Interviewer: A tryptophan on a strand, followed by two leucines, marks this site on the ribosomal silencing factor RsfS from Bacillota.

The target sequence is: MWMSELLQVVVNAVDDKKANQILVLDMHEVNPWIDYFVVCDAQSLRQVHAIADNAVEQAEKAGFYVDHVEGGEESDWLLVDCGSVVVHVFSADARQVYQLERLWADKIVKR

The starting minibinder, 79 residues long, is: HKKVVKIKKEDLTRKRFRKILEEGFKEVIIETDDGATATIKSDGKIVMKRGDQTVEMKADPKHPSAVFYLIFSFLNQPQ

Computed backbone of the complex, before any changes:
């Protein structure tokens, strides 16, 4: 799929930085402008930021627009908004607190 | 002077949501016609209700797009 190009770039970028438990949520039914959430976690804040930074870098290198990043330097949750794909990078602890994928467990892409 | 802001989901936009956060609030209540609600407290607590499901979480106001996407997508879920 053509939408899978951006998705593939982002998933590869977070995987390259050893993100844990990478999940893709198909948001087409519940969101008019976002096609996918990508949810992952890492063990340290440094790794959380490295994952988010690589997602930005690889998306831009592939020619996609990155609209913005949310979260500060000390944040344990970073959001990378690539338009139709939004990446959520958590610390392991923050992922358990927010549990975003549980809200949309039926949207998890099965392969 | 803090306000309780009530708004219907169909009237909510990214621009309006951002403006509400910038102006400050005691509480924001977002409602759907089928009775689902999302409530944002001034301390960052989010309470979302749909049918007999209640979801409580905390979000930092420094993530306005994350908060908006999460709430909007929850309220848009099919019943």
């Amino acid at each position: 799929m053509w939408m899978s190009e951006l998705l593939q770039v982002v998933v590869n970028a977070v995987d390259d930085k050893k993100a844990n438990q990478i999940l893709v949520l198909d948001m087409h039914e519940v969101n008019p402008w976002i096609d996918y959430f990508v949810v992952c976690d890492a063990q340290s804040l440094r790794q959380v930021h490295a994952i988010a930074d690589n997602a930005v870098e690889q998306a831009e290198k592939a020619g996609f627009y990155v609209d913005h990043v949310e979260g500060g330097e000390e944040s344990d949750w970073l959001l990378v908004d690539c338009g139709s794909v939004v990446v959520h990078v958590f610390s392991a602890d923050a992922r358990q607190v927010y549990q975003l994928e549980r809200l949309w467990a039926d949207k998890i892409v099965k392969r | 002077h803090k306000k309780v802001v009530k708004i219907k989901k169909e009237d909510l936009t990214r621009k309006r949501f951002r403006k509400i956060l910038e102006e400050g609030f005691k509480e924001v209540i977002i409602e759907t016609d089928d009775g689902a609600t999302a409530t944002i407290k001034s301390d960052g607590k989010i309470v979302m209700k749909r049918g007999d499901q209640t979801v409580e979480m905390k979000a930092d106001p420094k993530h306005p797009s994350a908060v908006f996407y999460l709430i909007f997508s929850f309220l848009n879920q099919p019943q």

What kind of evidence do we have?

Designer: Every structure and every shift in binding here is a prediction, with no measurement behind it. Each candidate mutates the binder and is compared with the baseline, the best design so far.

Interviewer: What does Ser65→Asp do in the binder's second helix?

Designer: It scores above the start and becomes the baseline. The starting design cannot be placed reliably on the target, whereas Asp65 hydrogen-bonds to target His68 and makes a backbone hydrogen bond with target Glu70. These bonds may anchor the helix despite Glu70's nearby negative charge.

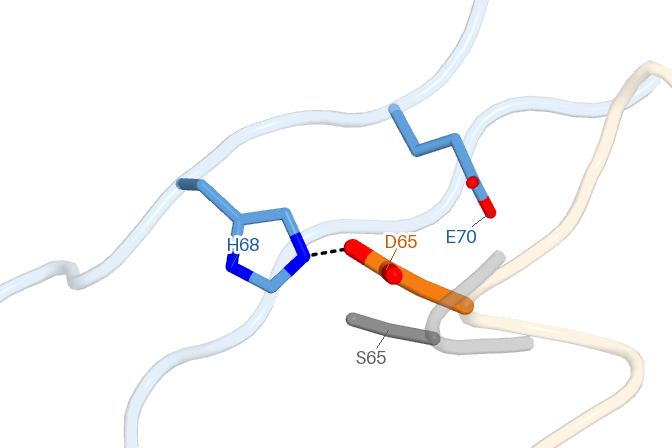
Ser65→Asp beside target His68 and Glu70, with the old side chain gray, the new one orange and target residues blue. Here and below, any dashes link polar atoms that lie close in one sampled model; a bond that most other predictions lack is treated as absent in the text.

Interviewer: And Pro64→Tyr with Tyr69→Val, in the same helix?

Designer: That candidate comes out behind in the prediction, with no dependable placement. Pro64 only grazes the target, but Tyr69 lies against target Trp33, Ile34, Leu79 and Val86 and hydrogen-bonds to Asp81. Losing either that ring or proline's rigidity could be responsible.

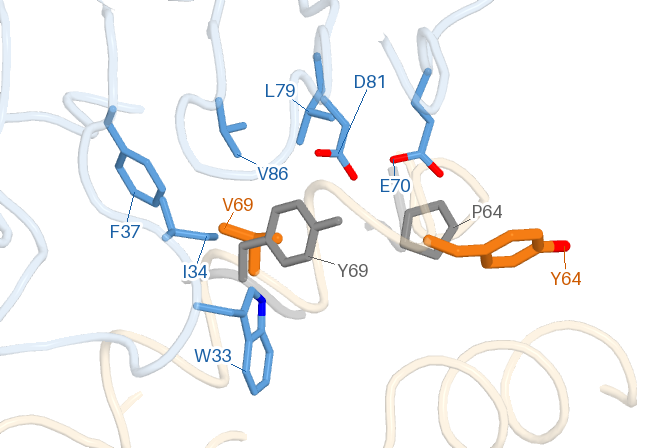
Pro64→Tyr and Tyr69→Val, with target Trp33, Ile34, Glu70 and Asp81.

Interviewer: Further along that helix, what about Ser73→Tyr?

Designer: Predicted affinity is far lower. Ser73 hydrogen-bonds to target Asn31 and rests against Trp104, while with tyrosine the binder's position becomes uncertain. A large ring may be hard to fit between those target loops.

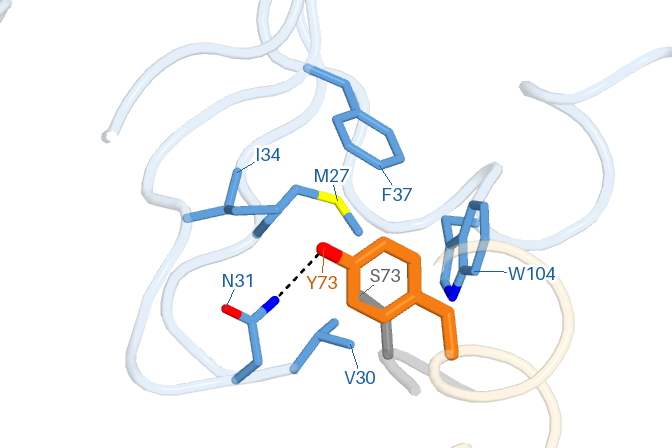
Ser73→Tyr among target Val30, Asn31 and Trp104.

Interviewer: How does Lys58→Pro fare, on the fifth strand?

Designer: It comes out ahead in the prediction and is kept. Lysine just brushes target Tyr98, whereas proline sits against both Val97 and Tyr98. Its compact, nonpolar ring probably suits that helix surface, although binder Leu70, Phe74 and Gln77 give up packing against target Trp104.

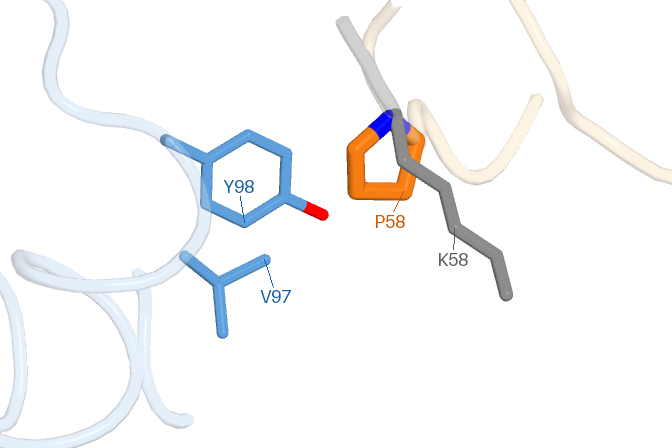
Lys58→Pro beside target Val97 and Tyr98.

Interviewer: What about His63→Leu in the loop, with Val67→Ile in the second helix?

Designer: The pair scores above the baseline and replaces it. Histidine's hydrogen bonds to target Ser75 and the Trp77 backbone give way to leucine packing against Glu70 and Trp77. Binder Ala66 also reaches target Leu79. Position 67 has no stable contact before or after, so better packing is plausible, but neither mutation can take sole credit.

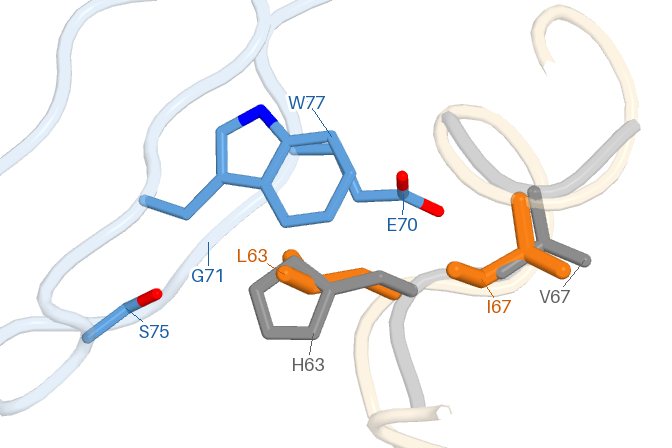
His63→Leu and Val67→Ile, with target Glu70, Ser75 and Trp77.

Interviewer: And Pro58→Phe together with Tyr69→Phe?

Designer: Predicted affinity is lower. Phe58 keeps target Tyr98 but loses Val97, while Phe69 adds target Phe37 but lacks the hydroxyl that bonds to Asp81. Either loss might matter.

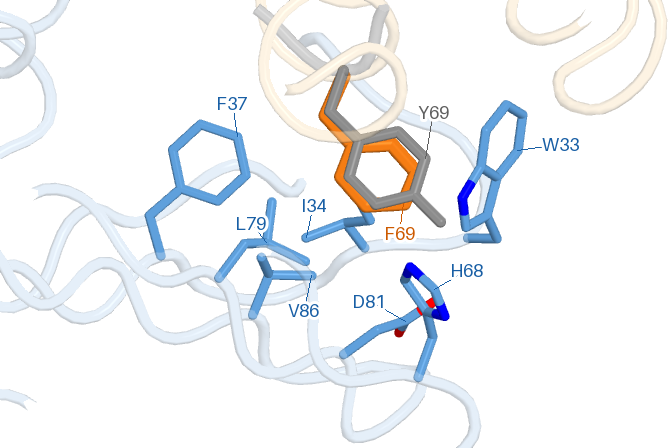
Tyr69→Phe among target Trp33, Phe37 and Asp81.

Interviewer: What happens on reversing a loop charge with Lys62→Glu?

Designer: It scores about level, so the baseline stays. Both side chains merely skim target Glu70, which may explain the indifference. Binder Arg14 loses its hydrogen bond to target His68 at no evident cost.

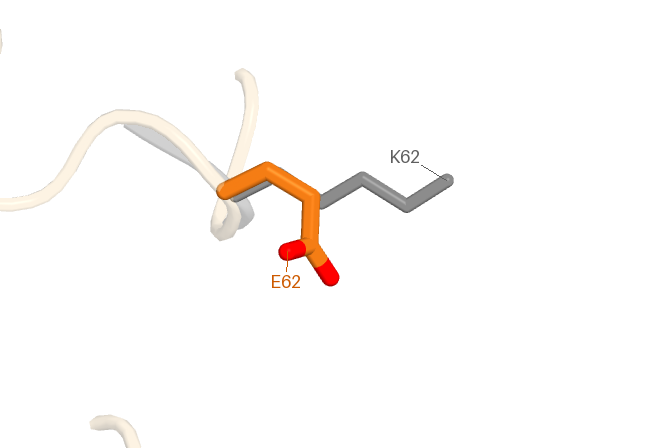
Lys62→Glu, with no target residue near enough to draw.

Interviewer: And Phe74→Asn, in the second helix?

Designer: It scores far below the baseline. Phenylalanine hardly touches target Trp104, and asparagine hardly touches Leu103, so local contacts don't explain this. Elsewhere, binder Arg14 and Val55 lose target contacts. Perhaps the ring supports the binder's own fold.

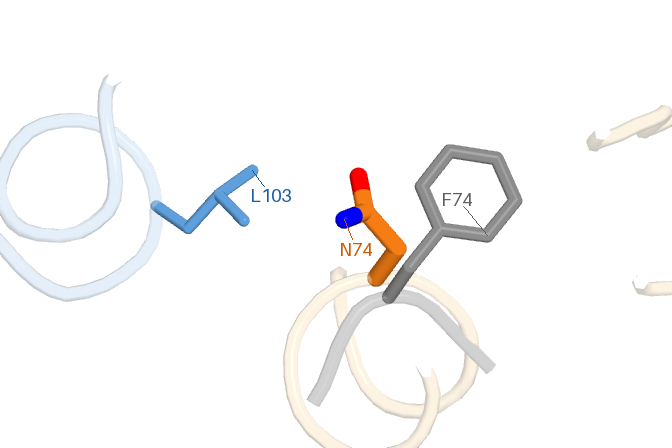
Phe74→Asn near target Leu103, with the old binder overlaid on the new pose.

Interviewer: How about Tyr69→Asn with Leu70→Ile?

Designer: Predicted affinity is essentially unchanged, and the pair is set aside. Of tyrosine's target partners, Asn69 retains only Ile34. Ile70 keeps target Leu100 and trades Leu103 for Trp77 and Trp104. The effects may cancel, or both may be small.

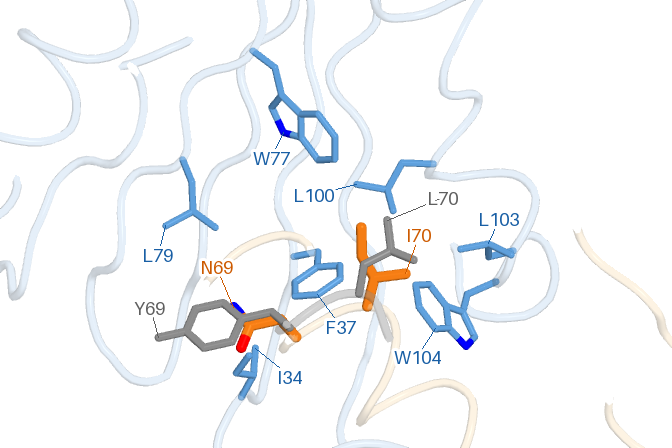
Tyr69→Asn and Leu70→Ile, with target Ile34, Trp77, Leu100 and Trp104.

Interviewer: What of Arg18→Asn in the first helix, with Leu70→Phe?

Designer: That comes out far behind in the prediction. Position 18 loses a faint touch on target Glu70, and Phe70 keeps target Leu100 but loses Leu103. Binder Gln77 also loses its hydrogen bond to target Trp104. The rigid ring may fit poorly, though its effect isn't isolated.

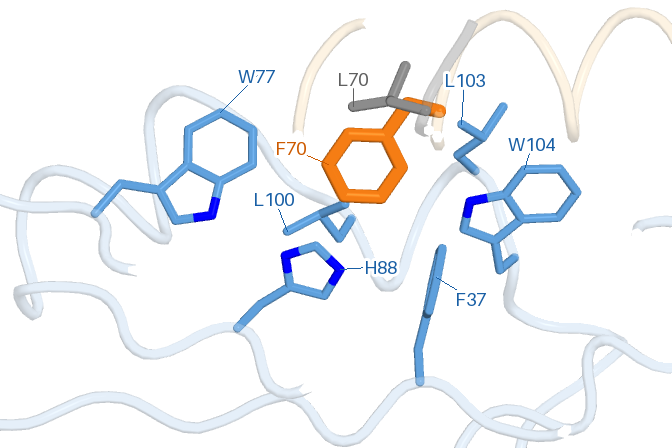
Leu70→Phe among target Trp77, Leu100, Leu103 and Trp104.

Interviewer: And Tyr69→Trp with Ser73→Leu?

Designer: This candidate scores below the baseline. Trp69 gains target Asn31 and Phe37 but leaves Leu79, Asp81 and Val86. Leu73 reaches target Met27 but gives up serine's hydrogen bond to Asn31. The extra bulk apparently fails to repay the lost polar bonds.

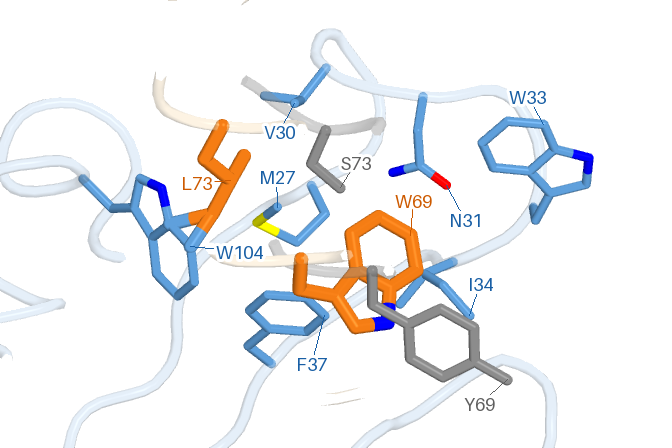
Tyr69→Trp and Ser73→Leu, with target Met27, Asn31, Trp33 and Phe37.

Interviewer: What does Arg14→Pro do in the first helix?

Designer: Predicted affinity is much lower. Arginine forms salt bridges with target Asp67 and Asp81 and bonds to His68, while proline only lies against Trp33. Proline also tends to disrupt helices, so the cost may be structural as well as electrostatic.

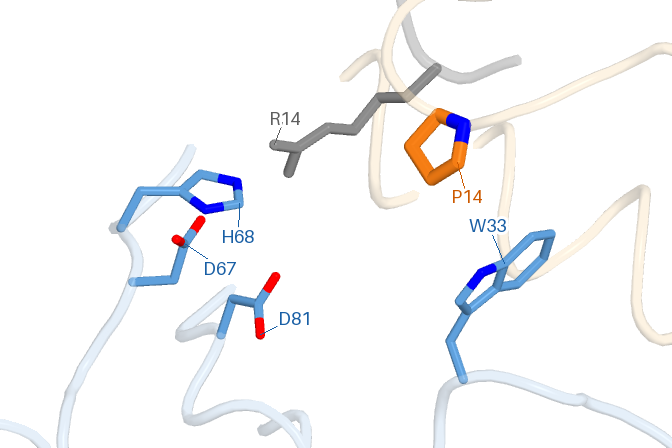
Arg14→Pro with target Trp33, Asp67, His68 and Asp81.

Interviewer: Back in the second helix, what about Ala66→Glu?

Designer: It falls far behind in the prediction. Alanine nestles against target Trp77 and Leu79. Glutamate keeps those contacts and even bonds to the Leu79 backbone, but brings negative charge close to target Glu70, and binder Leu70 loses target Leu100 and Leu103. Repulsion and crowding are both plausible.

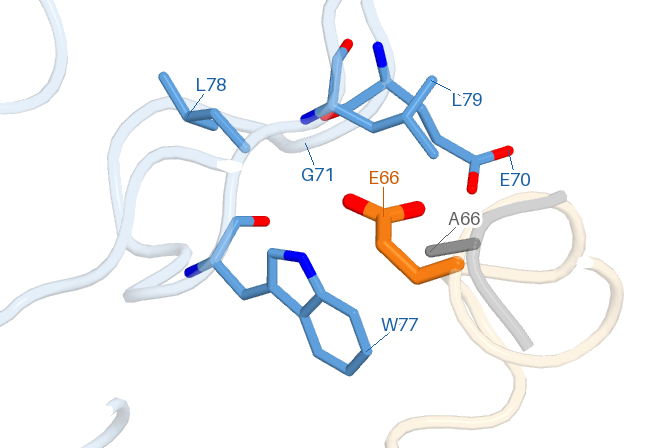
Ala66→Glu beside target Glu70, Trp77 and Leu79.

Interviewer: Suppose Lys62→Glu and Leu70→Ile come together?

Designer: Predicted affinity is higher, and both carry forward. Glu62 only skims target Glu70, Gly71 and Gly72. Ile70 keeps target Leu100 and swaps Leu103 for Trp77, while binder Leu63 gains target Gly71 and Leu78. Since Lys62→Glu alone is neutral, isoleucine's branched shape is the likelier contributor, though the two may cooperate.

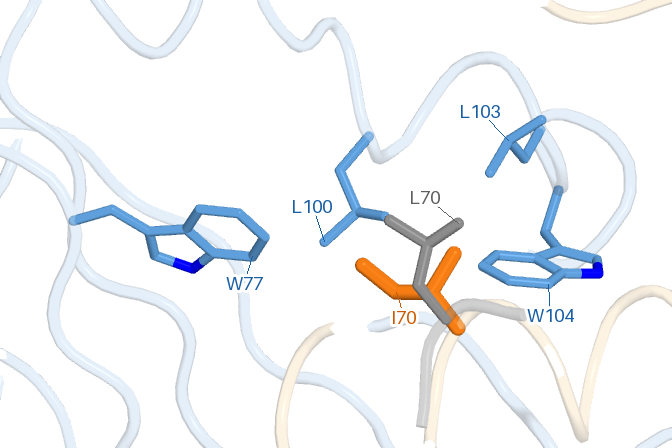
Leu70→Ile among target Trp77, Leu100, Leu103 and Trp104.

Interviewer: And Arg14→Lys with Tyr69→Asn?

Designer: The pair scores below the new baseline. Lysine keeps the salt bridge to target Asp81 but loses Asp67, perhaps because it lacks arginine's broad charged group. Asn69 touches only target Ile34 and Phe37, giving up most of tyrosine's packing. The two effects can't be separated.

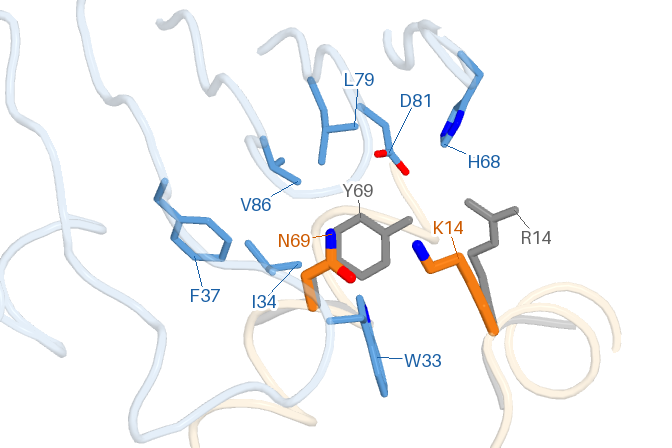
Arg14→Lys and Tyr69→Asn, with target Ile34, Phe37 and Asp81.

Interviewer: And Ala59→Leu, in the loop, with Tyr69→Asn?

Designer: This pair comes out ahead in the prediction and becomes the baseline. Position 59 only brushes target Tyr98 either way, Asn69 keeps just target Ile34, and binder Arg14 loses its salt bridges, so the mutated residues' contacts don't explain it. The loop may settle better: binder Pro58 gains a backbone hydrogen bond to target Tyr98, binder Asp60 meets target Trp77, and binder Glu62 bonds to target Ser75.

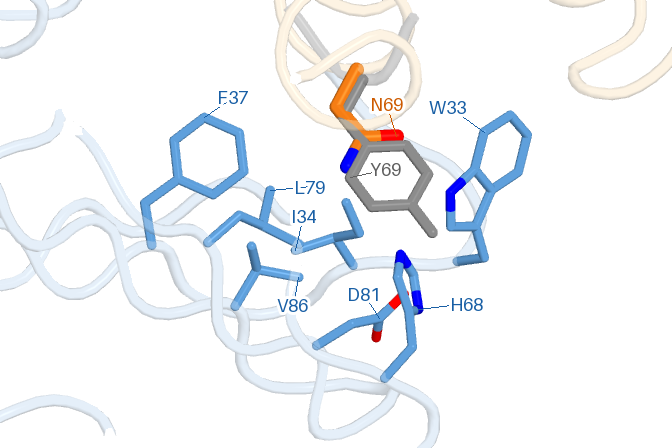
Tyr69→Asn among target Trp33, Ile34, Leu79 and Asp81.

Interviewer: What does Asn69→Phe do from there?

Designer: It scores about the same, so asparagine stays. The ring extends beyond target Ile34 to Trp33, Phe37, Leu79 and Val86, and binder Arg14 regains its salt bridges. More contact evidently need not mean higher predicted affinity.

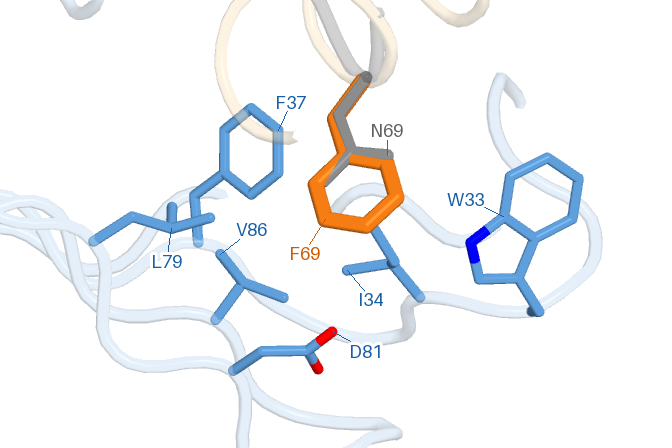
Asn69→Phe among target Trp33, Ile34, Phe37, Leu79 and Val86.

Interviewer: How does Asp65→Lys with Ser73→Tyr fare?

Designer: It scores far below the baseline. Lys65 gains salt bridges to target Asp67 and Asp81 but loses the His68 hydrogen bond. Tyr73 keeps a bond to target Asn31 and spreads onto Met27, Ile34 and Phe37, while binder Phe68 and Asn69 lose their packing. Crowding by tyrosine would fit its result alone, though lysine may contribute.

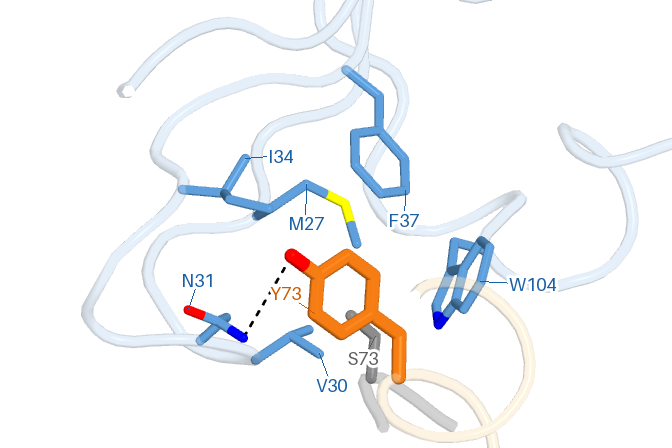
Ser73→Tyr among target Met27, Asn31, Ile34 and Phe37.

Interviewer: And Gln53→Lys, on the fifth strand?

Designer: Predicted affinity holds roughly steady, and glutamine stays. Either side chain scarcely reaches target Leu103, suggesting a peripheral position.

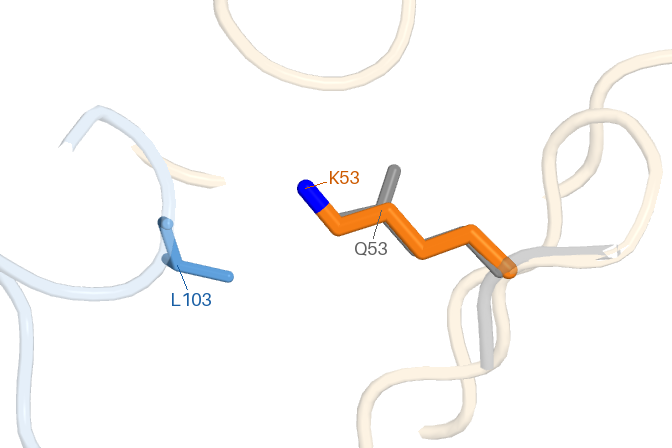
Gln53→Lys near target Leu103.

Interviewer: Which design is best overall?

Designer: The one carrying Lys58→Pro, Ala59→Leu, Lys62→Glu, His63→Leu, Ser65→Asp, Val67→Ile, Tyr69→Asn and Leu70→Ile. It scores far above the start, and its interface is modelled with confidence.

Its sequence is: HKKVVKIKKEDLTRKRFRKILEEGFKEVIIETDDGATATIKSDGKIVMKRGDQTVEMPLDPELPDAIFNIIFSFLNQPQ

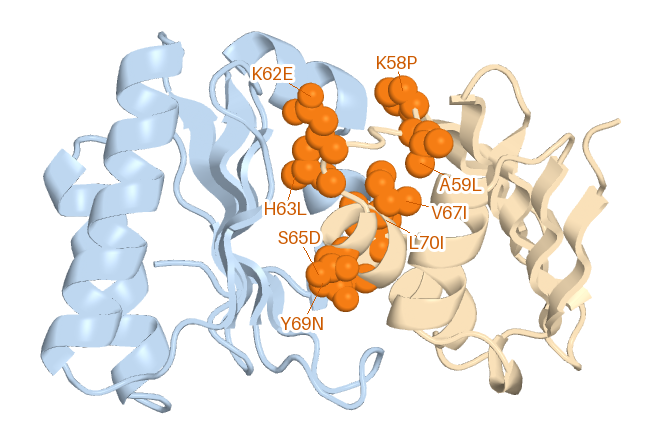
The whole final complex, with the target pale blue, the binder pale orange and side chains that differ from the start as orange spheres.

Interviewer: So what does this target want from a binder?

Designer: The predictions favor an interface carried by the binder's second helix and the stretch before it. Aspartate at 65 bonds to target His68, and positions 65 and 66 make backbone hydrogen bonds with target Glu70. Nonpolar side chains of modest size, binder Leu63, Ala66, Ile67 and Ile70, gather around target Trp77. Proline at 58 suits target Val97 and Tyr98, and a small, polar serine at 73 suits target Asn31. In the final setting, position 69 accepts asparagine or phenylalanine.

They disfavor glutamate at 66, tyrosine at 73, proline at 14 and asparagine in place of Phe74, however light that ring's contacts look. Phenylalanine at 70 and leucine at 73 are also doubtful, though each appears only alongside another mutation.